# Minibinder design against a putative CcoH analog

The target is a putative analog of CcoH from Gammaproteobacteria.

Target sequence: MDNQVSLVAEDYYKKGKGINVDLTKINVARELGLNAAVSSAGDTILIKFQKGQLPHFPALTATFTHRTLPDRDFEKLLTADAKGTYRLILDHDVQGPWFVELQPHDQAWMVQGRVTFPTETEVVLLD

Starting binder: QEERFESREEIIYKIFDIIDELEKNGLNEEKVRKIIKLLERLRGDRRGRMLQRDFIRVIRRNQ

Here is the predicted structure of the unmutated complex.
């Protein structure tokens, strides 16, 4: 247990100067226990939350950020079906390493994760 | 150390690798200090913000 590494890490994250992300939204997602599972099959990306985590399934802004190529970035507004599954049908290839970010319409929370597409195995976006 | 210019892509991949190492192996002072410096070089970059969030996740899970 290296006290030095704990102090360095806490100083970075608590001082806030180098942090560009809104920690409030991330903290809300963590408190709600939100786990969004992302998978793909053919031209379809599927996003679903584990059963019982949300009282209703809000409209989501899904932001796809390519890890290195900014001209490939895009954003989609998604709504859930009756089972709480969000579906995105692609008109272009979304292959390789991406960041996927989900925020509801009221922007109350945010989840983010790294996903390499295609992925038939579900990847969970964590708080 | 910085005798050659690292491309933005190289910096992003280094940060990615360090995050994975810290998550798998726990926090390491040398690697934590290194990733902080690399993230500073991506200040204002969207991917830098995404990687910073991921690093904070790893810090929190190792507390």
């Amino acid at each position: 247990m290296d006290n030095q590494v704990s102090l360095v890490a806490e100083d970075y994250y608590k001082k806030g100067k180098g942090i560009n992300v809104d920690l409030t939204k991330i903290n809300v997602a963590r408190e709600l226990g939100l786990n969004a599972a992302v998978s793909s099959a053919g031209d379809t990306i599927l996003i679903k939350f584990q059963k019982g985590q949300l009282p209703h399934f809000p409209a989501l802004t899904a932001t796809f950020t390519h890890r290195t190529l900014p001209d490939r970035d895009f954003e989609k507004l998604l709504t859930a079906d009756a089972k709480g599954t969000y579906r995105l049908i692609l008109d272009h290839d979304v292959q390789g390493p991406w960041f996927v970010e989900l925020q509801p319409h009221d922007q109350a929370w945010m989840v983010q994760g790294r996903v390499t597409f295609p992925t038939e195995t579900e990847v969970v976006l964590l708080d | 150390q910085e005798e050659r210019f690292e491309s933005r892509e190289e910096i992003i991949y280094k940060i990615f690798d360090i995050i994975d190492e810290l998550e798998k192996n726990g926090l390491n002072e040398e690697k934590v200090r290194k990733i902080i410096k690399l993230l500073e070089r991506l200040r204002g970059d969207r991917r830098g913000r995404m990687l910073q969030r991921d690093f904070i996740r790893v810090i929190r899970r190792n507390q």

All structures and binding outcomes here are computed, and none has been measured.

## 1. Met50Pro/Arg61Ser

The binder's Met50 lies against target Phe99 and Glu101, and its Arg61 forms a salt bridge with target Asp127. Computed binding is essentially unchanged, so the starting binder remains the working design. Pro50 keeps Phe99 but not Glu101, and Ser61 finds no steady partner. New contacts from binder Arg49 and Arg53 may offset these losses.

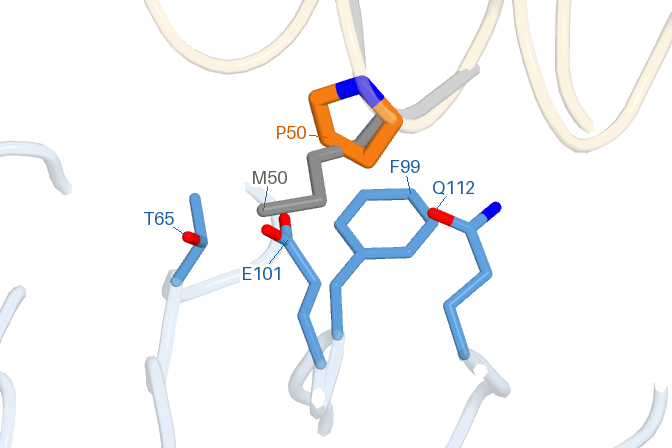
Met50Pro beside target Phe99, Glu101 and Gln112, with the old side chain gray, the new one orange and target residues blue. Throughout, dashed lines are the polar contacts of just the one model drawn; the description keeps to bonds found in a majority of the models.

## 2. Phe16Tyr/Glu23Phe/Arg33Lys

Phe16 rests on target Arg67 and Arg114, Arg33 meets target Val8, and Glu23 has no lasting contact. The candidate is predicted to bind about as well and is not kept. Tyr16 retains only Arg67, Lys33 still meets Val8, and Phe23 remains unengaged. The similar shapes at 16 and 33 probably limit the effect.

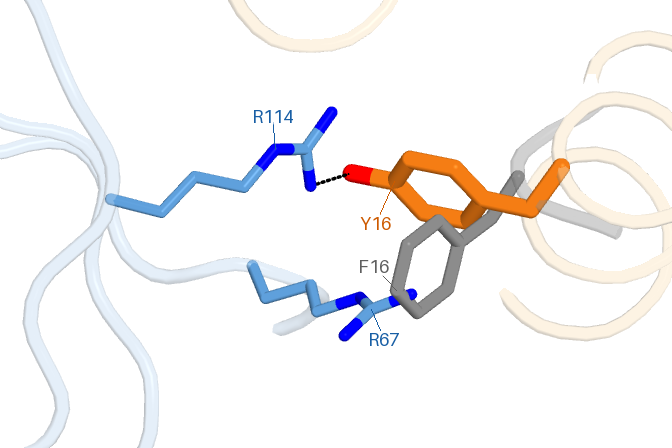
Phe16Tyr with target Arg67 and Arg114.

## 3. Glu9Tyr/Phe16Gln/Arg53Asp

Glu9 touches target Thr68, Phe16 target Arg67 and Arg114, and Arg53 target Ile26 and Gln112. Computed binding falls sharply, and the candidate is dropped. No reliable complex emerges. Either a polar residue at 16 or the charge reversal at 53 could be responsible, but the three effects cannot be separated.

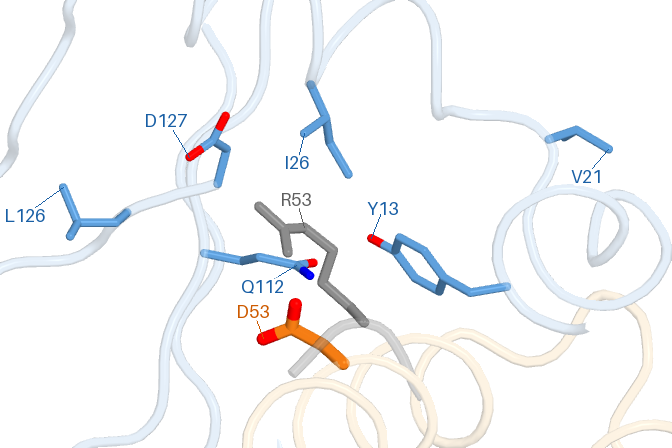
Arg53Asp near target Ile26, Gln112 and Asp127.

## 4. Glu29Lys/Met50Ile

Glu29 sits against target Val5, close to the like-charged Asp2, while Met50 contacts target Phe99, Glu101 and Gln112. Predicted binding holds level, and the working design stands. Lys29 hydrogen-bonds to target Gln4, and Ile50 covers target Thr65 and Phe99. Gains and losses appear to balance.

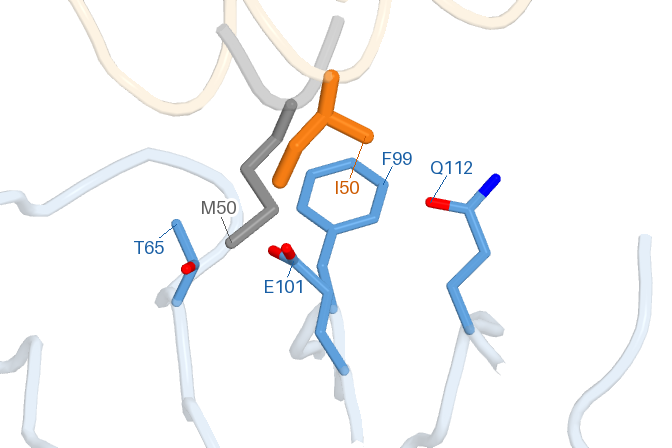
Met50Ile among target Thr65, Phe99, Glu101 and Gln112.

## 5. Glu9Ser/Arg57Leu

Glu9 leans on target Thr68. Arg57, in the binder's third helix, touches target Leu126 and lies near the positive Arg114. This pair is predicted to bind better and enters the working design. Ser9 only grazes Thr68, but Leu57 settles against target Leu23, Ile26 and Asp127, and binder Glu23 gains a salt bridge to Arg114. Trading charge repulsion for hydrophobic contact is the likely benefit, though Leu57 is not tested alone.

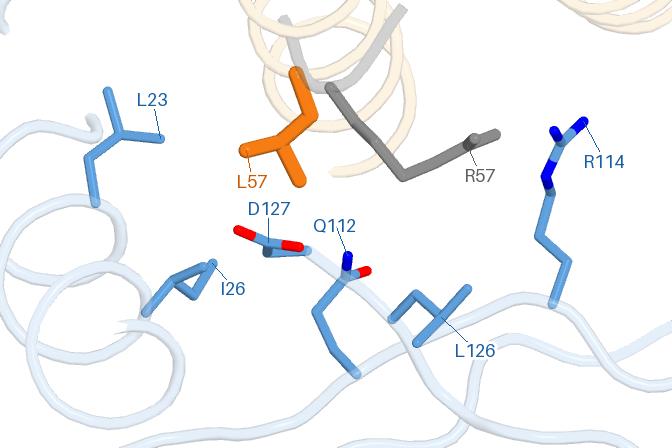
Arg57Leu with target Leu23, Ile26, Arg114 and Asp127.

## 6. Phe16His/Arg47Lys

Phe16 contacts target Arg67, Phe99 and Arg114. Arg47 runs along the target's Arg67–Pro70 loop, hydrogen-bonding to the His66 backbone and pairing with Asp73. The candidate is predicted to bind far worse and is set aside. Its placement on the target is uncertain. Lysine keeps the charge but lacks arginine's flat, multiply hydrogen-bonding tip, which may matter here; the more polar His16 could also contribute.

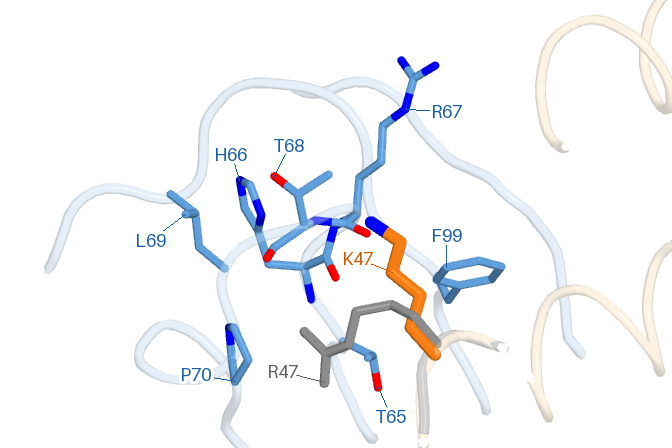
Arg47Lys overlaid on the working design's pose, by target His66, Arg67 and Pro70.

## 7. Asn28Asp/Asp54His/Ile59Val

Asn28 brushes target Val5, Asp54 pairs with target Arg114, and Ile59 rests on target Ala9. Computed binding goes down, so none is retained. Asp28 and Val59 keep the same neighbors, while His54 hydrogen-bonds to target Asp127 instead. Binder Glu23 also loses its bridge to Arg114, suggesting that this arginine needs an acidic partner.

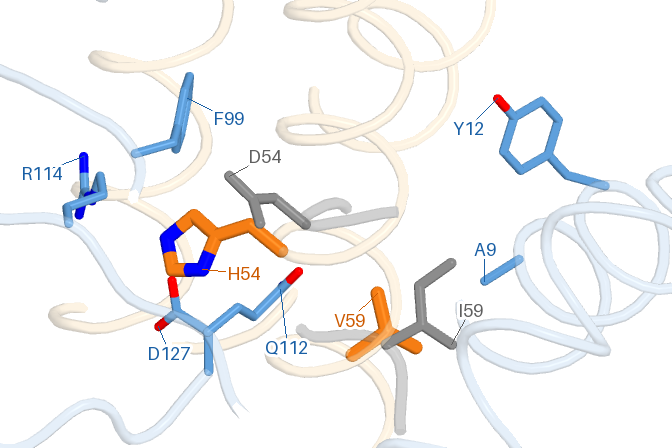
Asp54His and Ile59Val with target Ala9, Arg114 and Asp127.

## 8. Arg53Phe/Ile56Val

In the working design, Arg53 bridges to target Asp22 and Glu101 and hydrogen-bonds to Gln112. Ile56 fits against target Tyr12, Tyr13 and Leu23. A large drop in computed binding rules the candidate out, and no dependable pose remains. Phenylalanine cannot satisfy the two acids, and valine fills less space, so both may cost something.

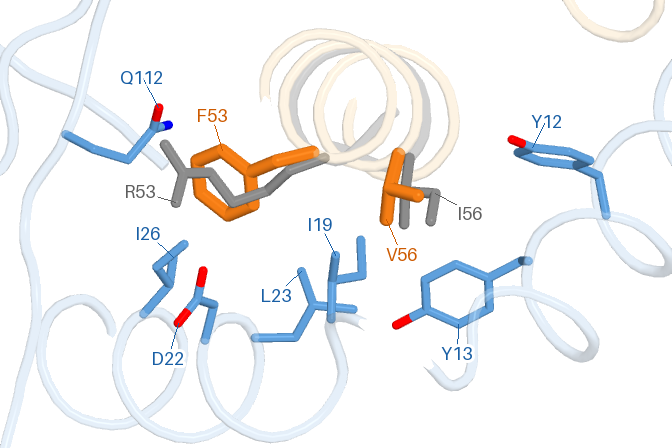
Arg53Phe and Ile56Val overlaid on the working design's pose, near target Tyr12, Asp22, Leu23 and Gln112.

## 9. Glu2Pro/Arg46Lys

Glu2 lies in a loop with no steady target contact, while Arg46 hydrogen-bonds to target Thr65 and pairs with Asp73. Computed binding goes up, and both substitutions carry forward. Lys46 lies against Thr65 and keeps the salt bridge, while Pro2 stays off the interface. These contacts do not explain the gain.

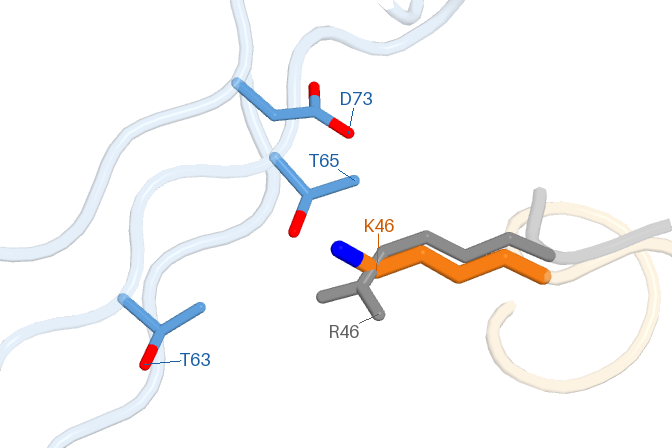
Arg46Lys with target Thr63, Thr65 and Asp73.

## 10. Lys14Ala/Met50Ile/Asp54Glu

Lys14 has no regular partner, Met50 spans target Thr65, Phe99 and Glu101, and Asp54 pairs with target Arg114. The candidate is predicted to bind better and becomes the working design. Ala14 is unengaged, Ile50 covers Thr65 and Phe99, and Glu54 preserves the bridge. Binder Asp20 replaces Glu23 as Arg114's other partner. Glutamate's reach or alanine's helix preference may help, since Met50Ile brought no net gain in candidate 4.

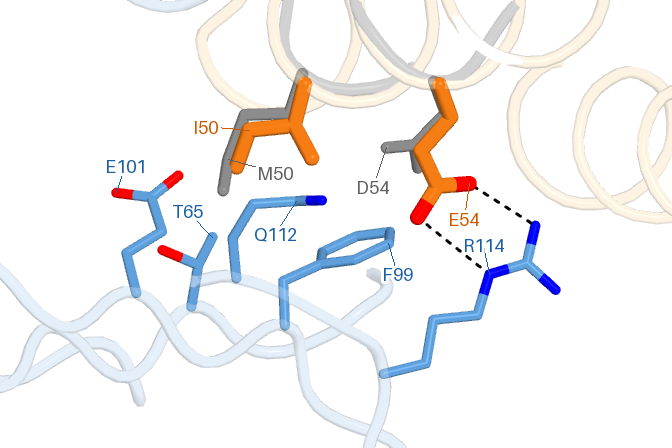
Met50Ile and Asp54Glu with target Thr65, Phe99 and Arg114.

## 11. Arg8Phe/Phe16Ile/Val32Ile

Arg8 makes no persistent contact, Phe16 touches target Arg67, Phe99 and Arg114, and Val32 meets target Val5 and Val8. Predicted binding improves, and all three join the working design. Phe8 now lies on target Thr68 and Pro70, Ile16 keeps only Arg114, and Ile32 skims the two valines. The new aromatic contact with the loop plausibly outweighs the reduced packing elsewhere.

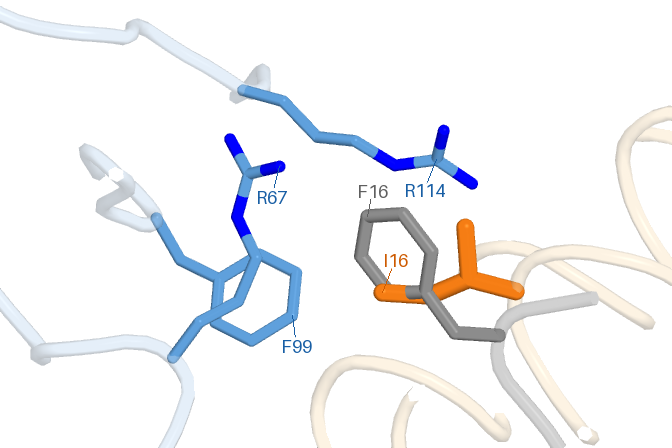
Phe16Ile with target Arg67, Phe99 and Arg114.

## 12. Ile50Val/Arg61Trp

Ile50 contacts target Thr65, Phe99 and Glu101, and Arg61 pairs with target Asp127. Computed binding goes down steeply, leaving the working design in place. Val50 misses Glu101, Trp61 has no stable partner, and the binder shifts, taking Phe8, Ser9 and Ile12 off target Thr68. Candidate 1 tolerated losing both the Glu101 contact and the Asp127 bridge, so the shift may be the greater cost.

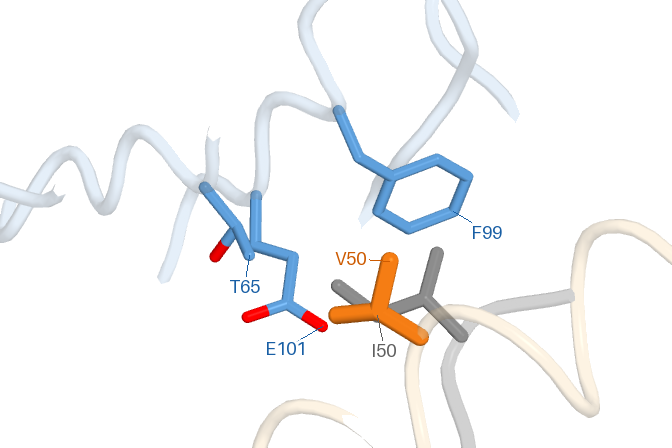
Ile50Val with target Thr65, Phe99 and Glu101.

## 13. Arg33Val/Arg47His

Arg33 only just reaches target Val8, whereas Arg47 engages target Thr65, His66, Arg67, Pro70, Asp73 and Phe99. The candidate is predicted to bind much worse and is discarded. Val33 loses touch with the target. His47 hydrogen-bonds to the His66 and Arg67 backbone but gives up the Asp73 bridge and most of the packing, probably because it is shorter and largely uncharged.

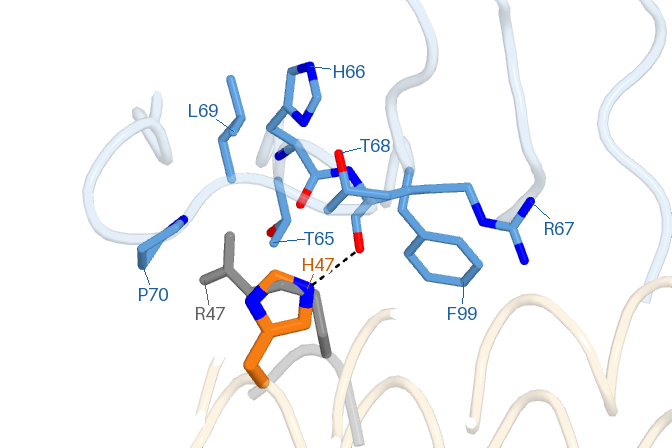
Arg47His with target Thr65, His66, Arg67, Pro70 and Phe99.

## 14. Arg47Gln/Glu54Ile

Arg47 and Glu54 form salt bridges with target Asp73 and Arg114, respectively. Computed binding drops heavily, and neither substitution is kept. The model finds no convincing arrangement of the complex. Both replacements are neutral, so losing two charge pairs together is a reasonable explanation.

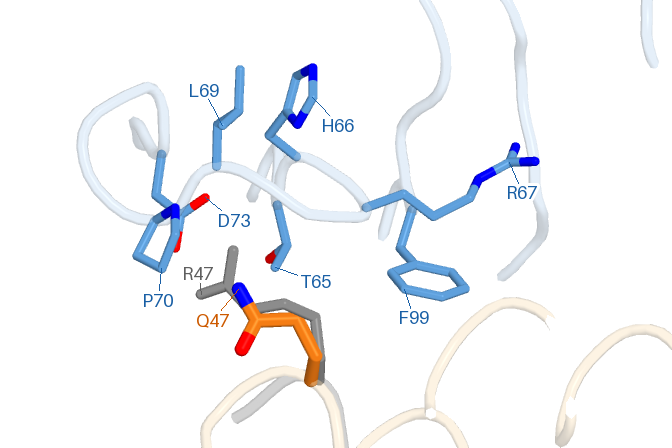
Arg47Gln overlaid on the working design's pose, near target His66, Arg67 and Asp73.

## 15. Ile16Leu/Arg60Glu

Ile16 rests on target Arg114, and Arg60 lightly touches target Tyr13 and Leu23. Predicted binding stays about the same, as does the working design. Leu16 adds target Phe99, while Glu60 remains marginal. Position 16 seems to accept several hydrophobic shapes, and position 60 may be too peripheral for its charge to count.

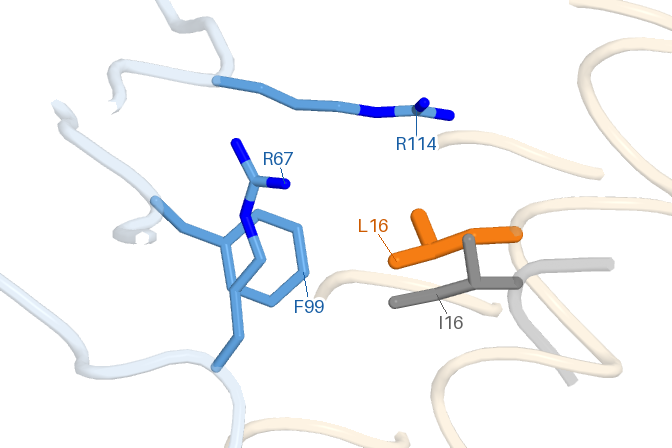
Ile16Leu with target Arg67, Phe99 and Arg114.

## 16. Arg47Lys/Arg53Asn/Leu57Phe

Arg47 holds the target's His66 backbone and Asp73, Arg53 bridges target Asp22 and Glu101, and Leu57 sits on target Leu23 and Ile26. This combination is predicted to bind far worse and is not adopted. No trustworthy pose is available. Replacing both arginines probably disrupts their polar networks, although crowding by Phe57 cannot be excluded.

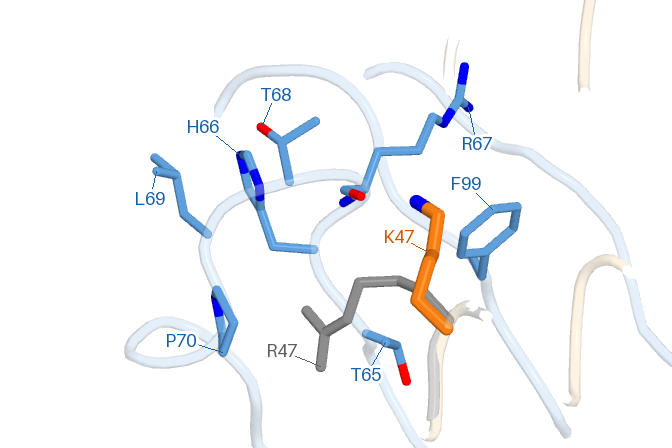
Arg47Lys overlaid on the working design's pose, beside target Thr65, His66, Arg67 and Pro70.

## What the predictions favor

Candidate 11 is the best overall, combining the substitutions from candidates 5, 9, 10 and 11. It has a confidently modelled interface and is predicted to bind far better than the starting binder.

Final binder: QPERFESFSEIIYAIIDIIDELEKNGLNEEKIRKIIKLLERLRGDKRGRILQREFILVIRRNQ

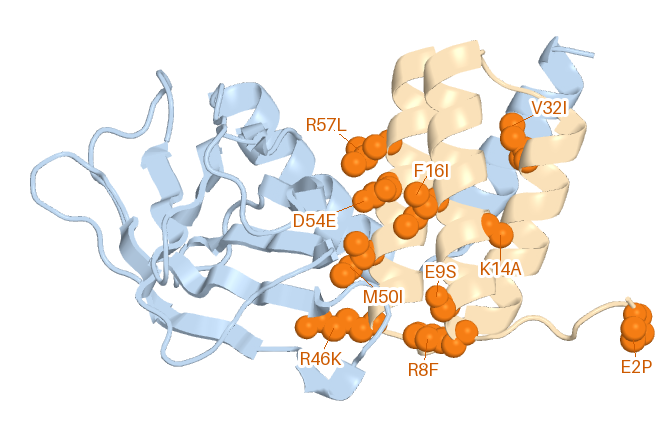
The final complex, with the target pale blue, the binder pale orange and side chains that differ from the start as orange spheres.

The binder's third helix carries most of the interface. The predictions favor arginine at 47, reaching target His66 and Asp73, and at 53, between target Asp22 and Glu101. Every candidate replacing either is predicted to bind far worse, though each also changes something else. Position 54 suits an acid, which joins binder Asp20 in pairing with target Arg114.

Hydrophobic residues surround these charges: Ile50 and Leu51 on target Phe99, Phe55 on target Tyr12, and Ile56 and Leu57 on target Leu23. In the first helix, the predictions favor Phe8 against target Thr68 and Pro70, and a largely nonpolar side chain at 16, where Phe, Tyr, Ile and Leu all appear acceptable.

On this computed evidence, avoid replacing Arg47 or Arg53, even with lysine at 47, and avoid removing the acid at 54. Be wary of glutamine or histidine at 16, a positive charge at 57 near target Arg114, and changes that pull the first helix away from target Thr68.